# Mutating a minibinder against a phage tail assembly protein

The target was a phage tail assembly protein from a Rhodobiaceae bacterium.

Target sequence: MPEKAQVPTKAKKTSTTVPLTEPFDLSGNGENKIDKLTIRRPTPGDLRGLSIGNLLQADADTYYEYLPRVLTPALTSEQVVAHVDIADLMSLIKATNEMIEGK

Starting binder sequence: SPEADREVEELMKEYERIGKSDDPDVQEYQEDFEFYYKAYKKSKDPKVKEELLKNLRVAMKIIINLLEELEAEEANQ

Folding the sequences together gives this model.
Amino acid sequence: MPEKAQVPTKAKKTSTTVPLTEPFDLSGNGENKIDKLTIRRPTPGDLRGLSIGNLLQADADTYYEYLPRVLTPALTSEQVVAHVDIADLMSLIKATNEMIEGK
Amino acid sequence: SPEADREVEELMKEYERIGKSDDPDVQEYQEDFEFYYKAYKKSKDPKVKEELLKNLRVAMKIIINLLEELEAEEANQ
């Protein structure tokens, strides 16, 4: 018998999944294949030390520091630089702008 | 390496101590952590294992940061 329960509002967070035009494999042998990245709405802690203006202006160096904080699967900055195609980076930037500007 | 193996097991102990979260964002990083842990344990390539250790560190740091943010939000109620 289901009970009605209040949905906890602070347990939900917005995210956007970006399918990759250029999937990659962290292992080189197909066992760590990544074909999509999910970017979550940042907390204030995720933005610590970053310029929101630089994020909105698509500053690449800022994104390489920011994305490792908010992507799933979890990646290092070096892995993002080495593996994420420029077209997919632009998709992640677009998703980020939408989340920051009020979505 | 024996140092990397020890760190991975220490990370796994901390992961188990944290326990499963009800927060959807934390849950996704917990899934990432488990995926990378299994891949670490299966790999025979030291170079791949070192990269996976980096992914384990990143996932754990994010899990901890998100839990701290959730606790701070509760303290402000």

Every structure and binding outcome here was predicted by computer, not measured at the bench.

## 1. Positions 54 and 74

We began with valine in place of the binder's Lys54 and methionine in place of its Glu74, both on helix 3. The lysine had grazed target Thr76 and Glu78; the glutamate had no regular partner.

Introduce these mutations, and what you got was a steep decline in predicted binding. The binder could not be placed reliably on the target, and such faint original contacts offered no explanation. The starting design remained the parent, the best design so far.

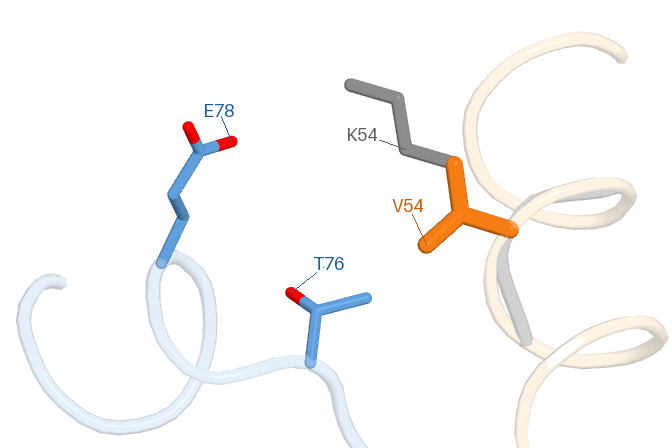
Valine in place of binder Lys54, overlaid on the parent's pose near target Thr76 and Glu78, with the old side chain gray, the new one orange and target residues blue. The close-ups each come from a single predicted structure, whose polar contacts are dashed; the text counts only contacts that most of the models share.

## 2. Position 32

Next came phenylalanine in place of Asp32, on the binder's helix 2. The aspartate had rested against target Pro73, hydrogen bonding to Thr72 and the backbone of Ala74 in the same loop.

When this entered the parent, predicted binding fell sharply, and no dependable pose emerged. The ring could not replace those hydrogen bonds and was probably too bulky so close to the loop.

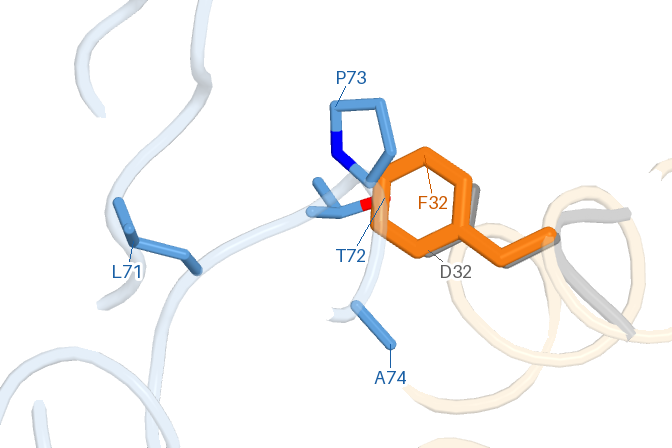
Phenylalanine in place of binder Asp32, overlaid on the parent's pose beside target Leu71 through Ala74.

## 3. Positions 32, 66 and 74

This candidate carried leucine in place of Asp32, methionine in place of Leu66 and arginine in place of Glu74. Asp32 had held the target loop, Leu66 had leaned on target Arg40, and Glu74 had made no lasting contact.

The effect on modelled binding was strongly negative, and the pose was uncertain. Losing the polar grip at 32 was a plausible cause, though the mutations could not be judged separately.

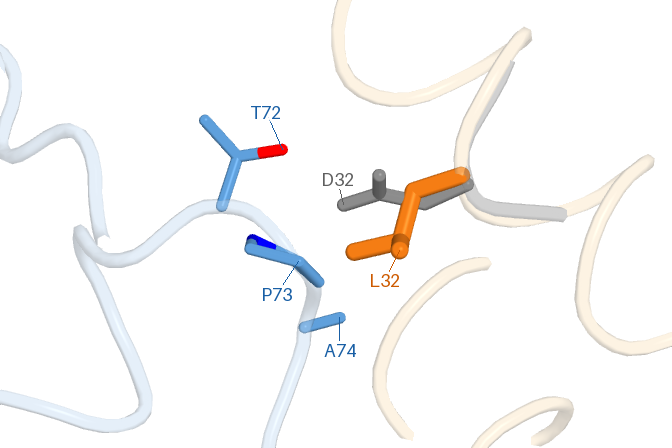
Leucine in place of binder Asp32, overlaid on the parent's pose beside target Thr72, Pro73 and Ala74.

## 4. Positions 28 and 32

Leucine in place of the binder's loop-bonding Asp32 returned, now with serine in place of Glu28, which had only brushed target Thr72.

What we got was another large drop in predicted binding, without a trustworthy pose. The leucine, shared with the previous candidate, was the natural suspect.

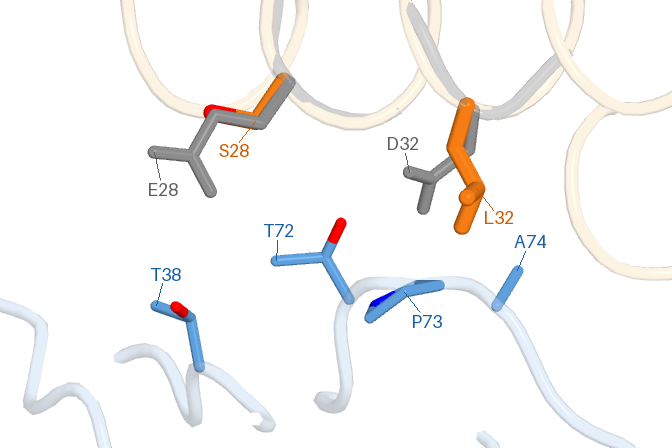
Leucine and serine in place of binder Asp32 and Glu28, overlaid on the parent's pose near target Thr38, Thr72, Pro73 and Ala74.

## 5. Positions 24, 32 and 77

Then the binder received asparagine in place of Pro24, valine in place of Asp32 and glutamate in place of Gln77. Only the aspartate had engaged the target consistently, along Thr72 to Ala74.

When these were introduced, computed binding declined steeply, and the placement was unreliable. Valine, though compact, was branched and nonpolar, so it may have fitted the loop's backbone poorly.

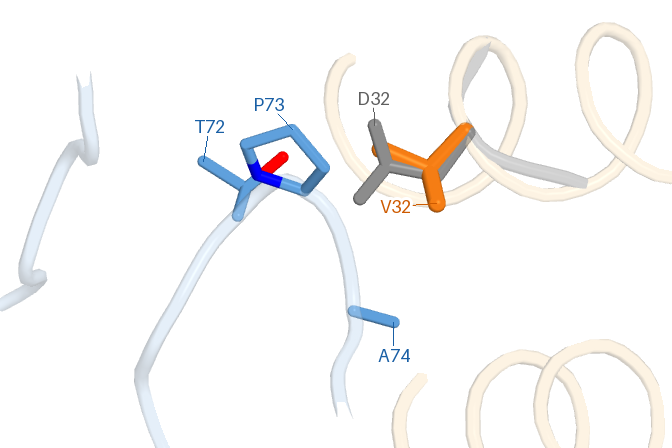
Valine in place of binder Asp32, overlaid on the parent's pose beside target Thr72, Pro73 and Ala74.

## 6. Position 25

What about phenylalanine in place of Asp25? That aspartate, early in the binder's helix 2, had just reached target Arg40.

The effect on predicted binding was positive, and this became the parent. The ring lay against target Thr14, Ser15 and Arg40, probably covering surface that the short aspartate had left exposed.

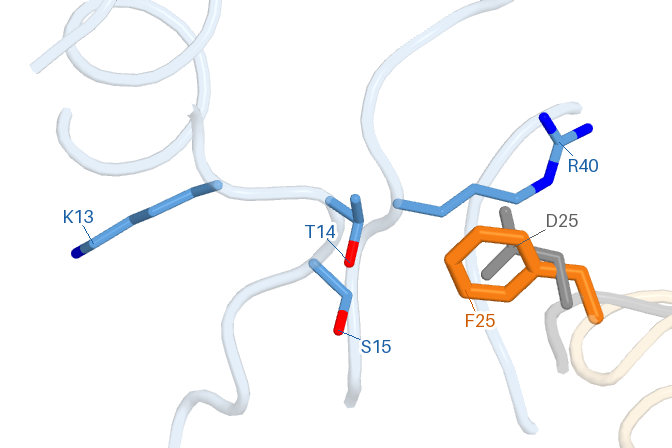
Phenylalanine in place of binder Asp25, with target Lys13, Thr14, Ser15 and Arg40.

## 7. Position 39

Farther along that binder helix came methionine in place of Ala39, which had lightly touched target Asn32.

Introduce it, and you saw a large loss of predicted binding, with no convincing pose. Perhaps the longer side chain lacked room in this parent, but there were no reliable new contacts to tell us.

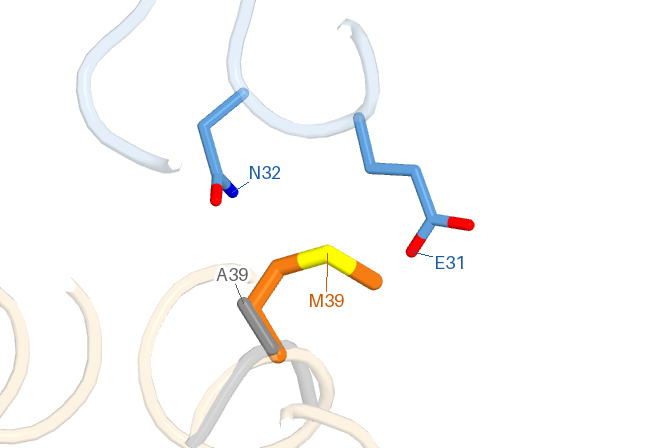
Methionine in place of binder Ala39, overlaid on the parent's pose near target Glu31 and Asn32.

## 8. Position 55

On binder helix 3, we had glutamate in place of Asn55. The asparagine had hydrogen bonded to the target's Ala74 backbone and Gln79.

When glutamate went in, modelled binding dropped sharply and the pose became doubtful. Longer, charged and unable to donate a hydrogen bond, it probably could not reproduce the amide's bridge.

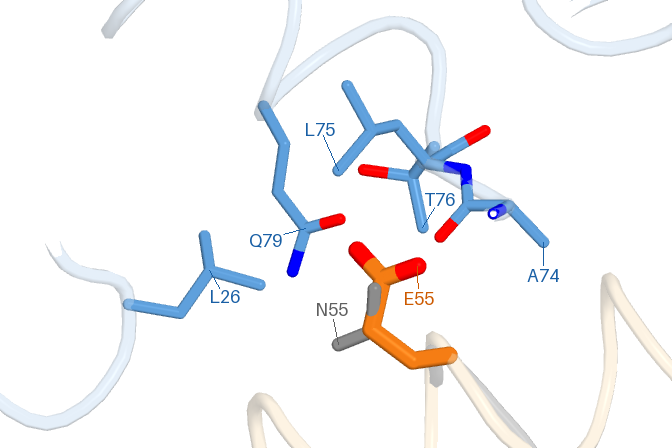
Glutamate in place of binder Asn55, overlaid on the parent's pose near target Leu26, Ala74 and Gln79.

## 9. Positions 25 and 32

This candidate put aspartate back in place of Phe25 and serine in place of Asp32. The ring had covered target Thr14, Ser15 and Arg40, while Asp32 had gripped the target's Thr72 to Ala74 loop.

The effect on predicted binding was strongly positive, giving us a new parent. Binder Asp25 touched target Arg40, and Ser32 kept only the hydrogen bond to the target's Ala74 backbone. Binder Phe35, Tyr36 and Ile62 gained packing against target Ile34, Pro73 and Arg69 respectively, while binder Glu69 lost its bond to the backbone of target Gly45.

Serine was now the only difference from the start, so it earned the credit. Its small hydroxyl side chain probably let the helices settle more snugly while still satisfying the loop's backbone.

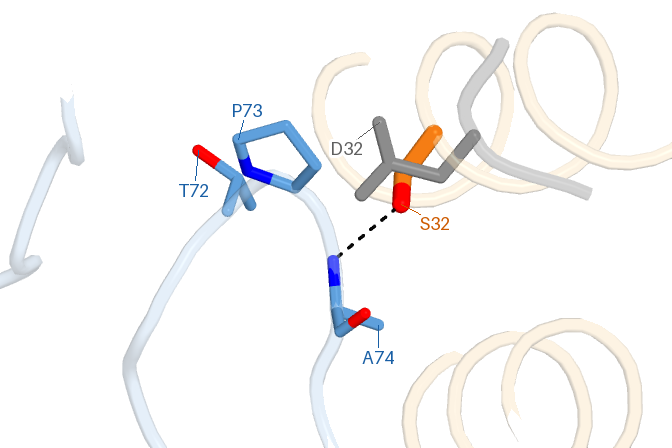
Serine in place of binder Asp32, with target Thr72, Pro73 and Ala74.

## 10. Positions 32 and 51

Next the binder took isoleucine in place of Ser32 and glutamine in place of Glu51. The old residues had hydrogen bonded to the target's Ala74 backbone and Gln79, respectively.

What we got was a steep fall in computed binding and no settled pose. Isoleucine may have crowded the loop, although glutamine's share was unknown.

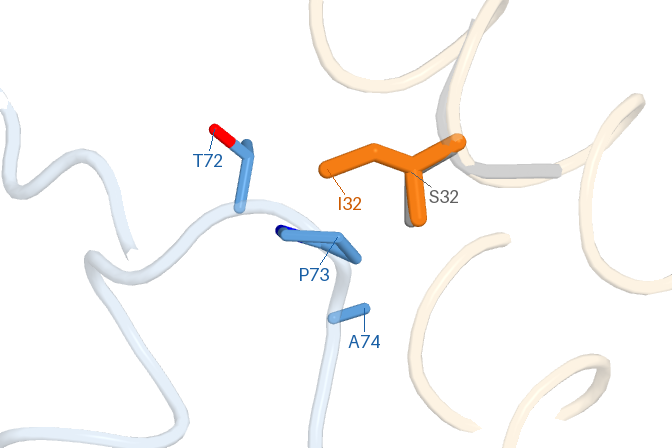
Isoleucine in place of binder Ser32, overlaid on the parent's pose beside target Thr72, Pro73 and Ala74.

## 11. Position 54

Here the mutation was glycine in place of binder Lys54, which had merely skimmed target Thr76.

When it entered the parent, predicted binding declined greatly. Glycine kept that faint touch, while binder Phe35 lost target Ile34. The local contacts explained little; flexible glycine may have loosened helix 3 right beside the binder's Asn55.

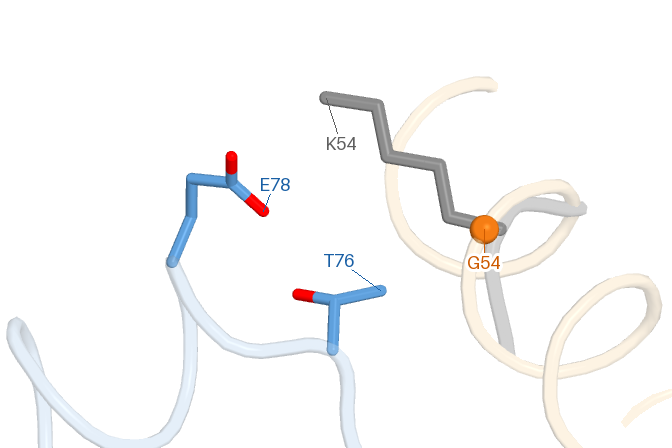
Glycine in place of binder Lys54, with target Thr76 and Glu78.

## 12. Positions 32, 36 and 59

This binder combined valine in place of Ser32, isoleucine in place of Tyr36 and tyrosine in place of Ala59. Ser32 and Tyr36 had both bonded to the backbone of target Ala74, a residue Ala59 scarcely reached. Tyr36 had also nestled against target Leu26 and Pro73.

The effect on modelled binding was severely negative, leaving no credible pose. Stripping away hydroxyls while adding bulk nearby probably spoiled the fit around the loop, but no single mutation could be blamed.

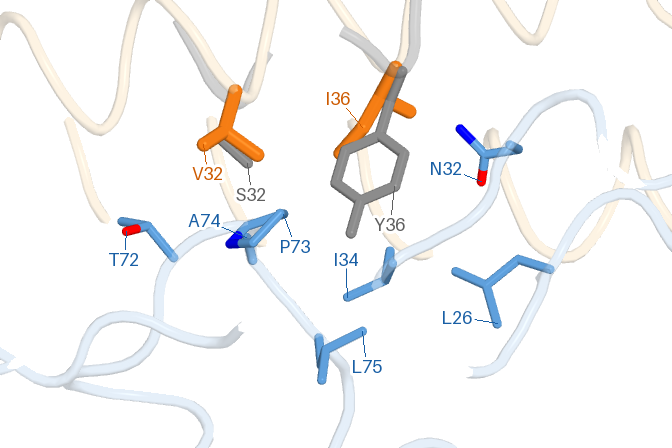
Isoleucine and valine in place of binder Tyr36 and Ser32, overlaid on the parent's pose near target Leu26, Ile34, Pro73 and Ala74.

## 13. Positions 25, 52 and 55

Then came threonine in place of Asp25, glutamate in place of Leu52 and aspartate in place of Asn55. In order, these binder residues had touched target Arg40, rested on target Leu26, and bridged target Ala74 and Gln79.

Introduce them together, and you got far weaker predicted binding, with an unresolved pose. A charge beside the target's leucine and the loss of the amide donor were both plausible costs.

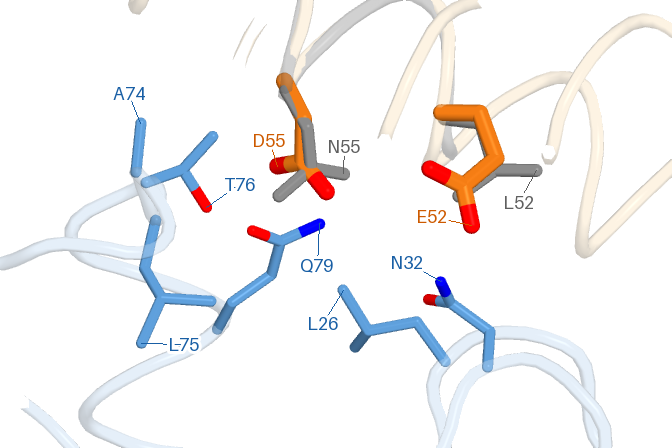
Aspartate and glutamate in place of binder Asn55 and Leu52, overlaid on the parent's pose near target Leu26, Ala74 and Gln79.

## 14. Positions 25 and 39

The serine-bearing parent now received phenylalanine in place of Asp25 and methionine in place of Ala39. The aspartate had lain against target Arg40; the alanine had grazed target Asn32.

When the pair was introduced, predicted binding declined sharply. Phe25 met target Thr14, Ser15 and Arg40, and Met39 met target Glu31. But binder Tyr29 lost its packing with target Arg40 and Thr72, and binder Phe35 lost target Ile34. The new contacts at the edges apparently came at the expense of those between them.

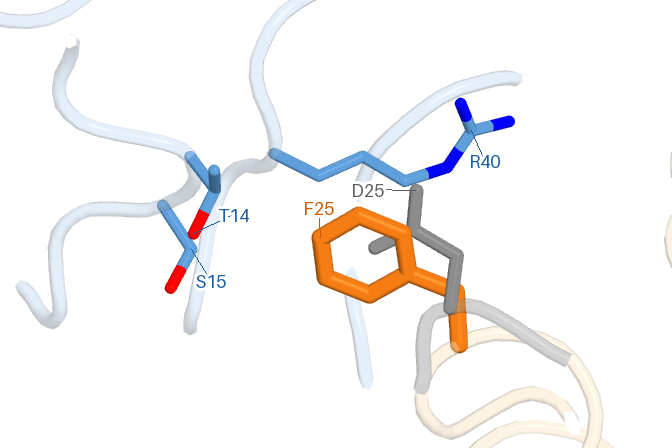
Phenylalanine in place of binder Asp25, with target Thr14, Ser15 and Arg40.

## 15. Positions 25, 39 and 42

The same parent took phenylalanine in place of Asp25, methionine in place of Ala39 and aspartate in place of Lys42. Asp25 and Ala39 had sat by target Arg40 and Asn32, and the lysine had formed a salt bridge with target Glu31.

The effect on predicted binding was positive, and all three were carried forward. Phe25 contacted target Thr14 and Arg40, while Met39 now tucked against target Leu26, Ser27 and Asn32. Asp42 had no stable partner, and binder Glu51 lost its hydrogen bond to target Gln79.

Only Asp42 separated this from the previous candidate, so it made the difference in this setting. Releasing the salt bridge may have let methionine reach a more hydrophobic seat.

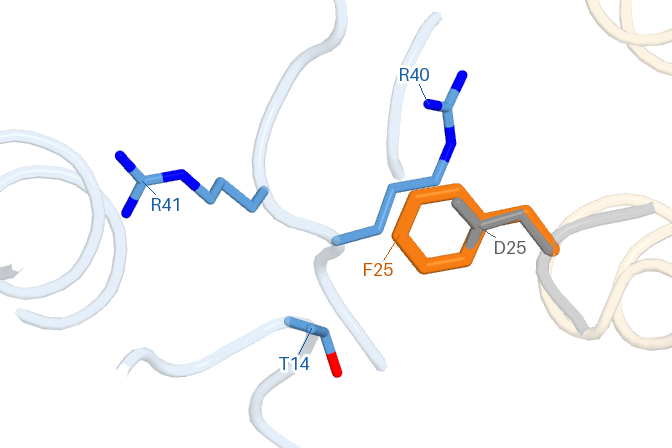
Phenylalanine in place of binder Asp25, with target Thr14, Arg40 and Arg41.

## 16. Position 48

On helix 3 came threonine in place of binder Val48, which had rested against target Ser27.

What we got was essentially no shift in computed binding, so the parent stayed. Threonine kept the contact, and binder Tyr29 added a hydrogen bond to the backbone of target Arg69. Shape seemed to matter more than polarity here.

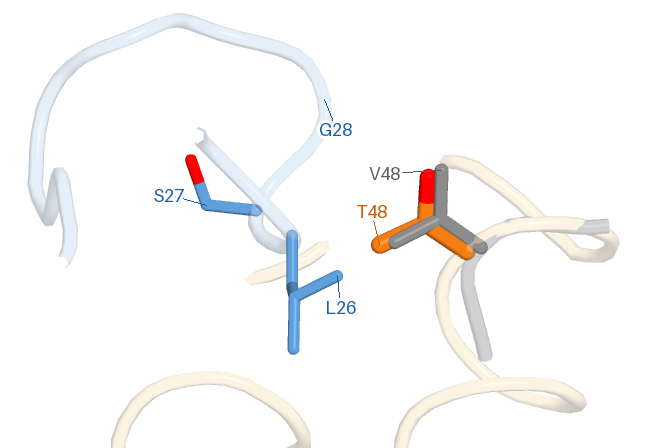
Threonine in place of binder Val48, with target Leu26, Ser27 and Gly28.

## 17. Positions 32, 51 and 55

This binder had glutamate in place of Ser32, glutamine in place of Glu51 and threonine in place of Asn55. The serine had engaged target Pro73 and Ala74, Glu51 had brushed target Gln79, and the asparagine had bridged target Ala74 and Gln79.

When these went in, modelled binding fell steeply, with no reliable placement. Disturbing the hold on target Ala74 from both helices was a likely reason.

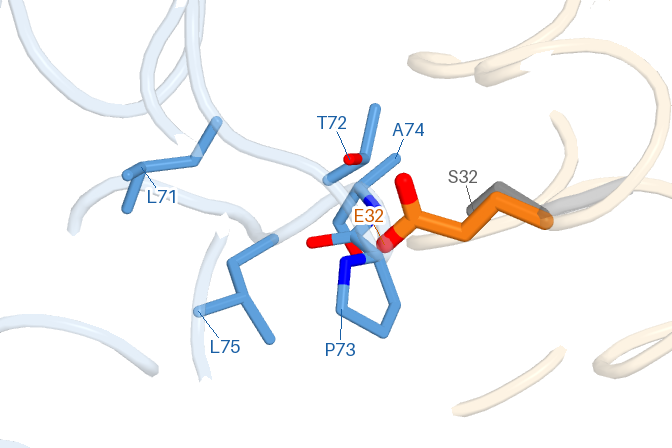
Glutamate in place of binder Ser32, overlaid on the parent's pose beside target Leu71 through Leu75.

## 18. Position 55

And serine in place of binder Asn55, alone? Again, the asparagine had linked the target's Ala74 backbone and Gln79.

The effect on predicted binding was strongly negative. Serine still bonded to target Gln79, as the backbone of binder Glu51 now did too, but the bond to target Ala74 was gone. Serine was probably too short to span the gap.

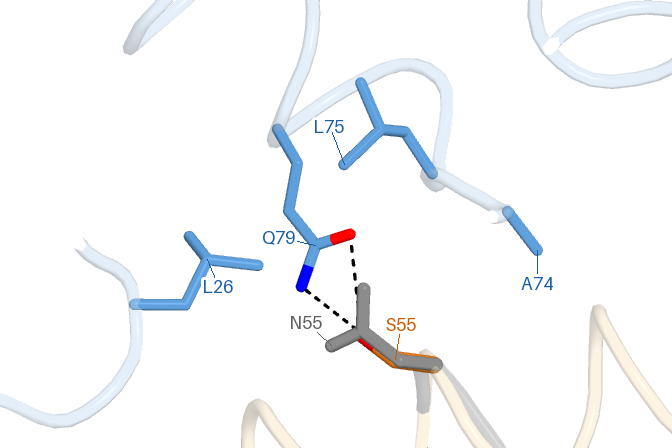
Serine in place of binder Asn55, with target Leu26, Ala74, Leu75 and Gln79.

## What the predictions favored

The best design was candidate 15, with predicted binding far better than the start and a confidently modelled interface. It carried the new residues Phe25, Ser32, Met39 and Asp42.

Final binder sequence: SPEADREVEELMKEYERIGKSDDPFVQEYQESFEFYYKMYKDSKDPKVKEELLKNLRVAMKIIINLLEELEAEEANQ

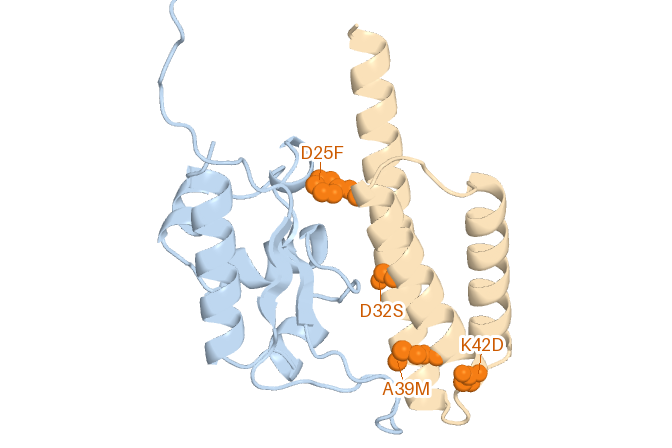
The final complex, with the target pale blue, the binder pale orange and side chains that differ from the start as orange spheres.

So what did this target want? Above all, the predictions favored hydrogen bonds to its Ala74 backbone, supplied by a small polar serine at binder position 32, a tyrosine at 36 and an asparagine at 55. Binder Tyr29, never mutated, bonded to target Arg40 and the backbone of target Val70 and Leu71, while binder Phe35, Val58 and Ile62 provided hydrophobic packing.

At the binder's edges, the predictions favored an aromatic ring at 25 in some backgrounds, accepted valine or threonine at 48, and favored methionine at 39 only alongside aspartate at 42. They argued against larger or nonpolar side chains at 32, against giving up the amide at 55, and against poor helix formers such as glycine at 54, even though that position hardly touched the target.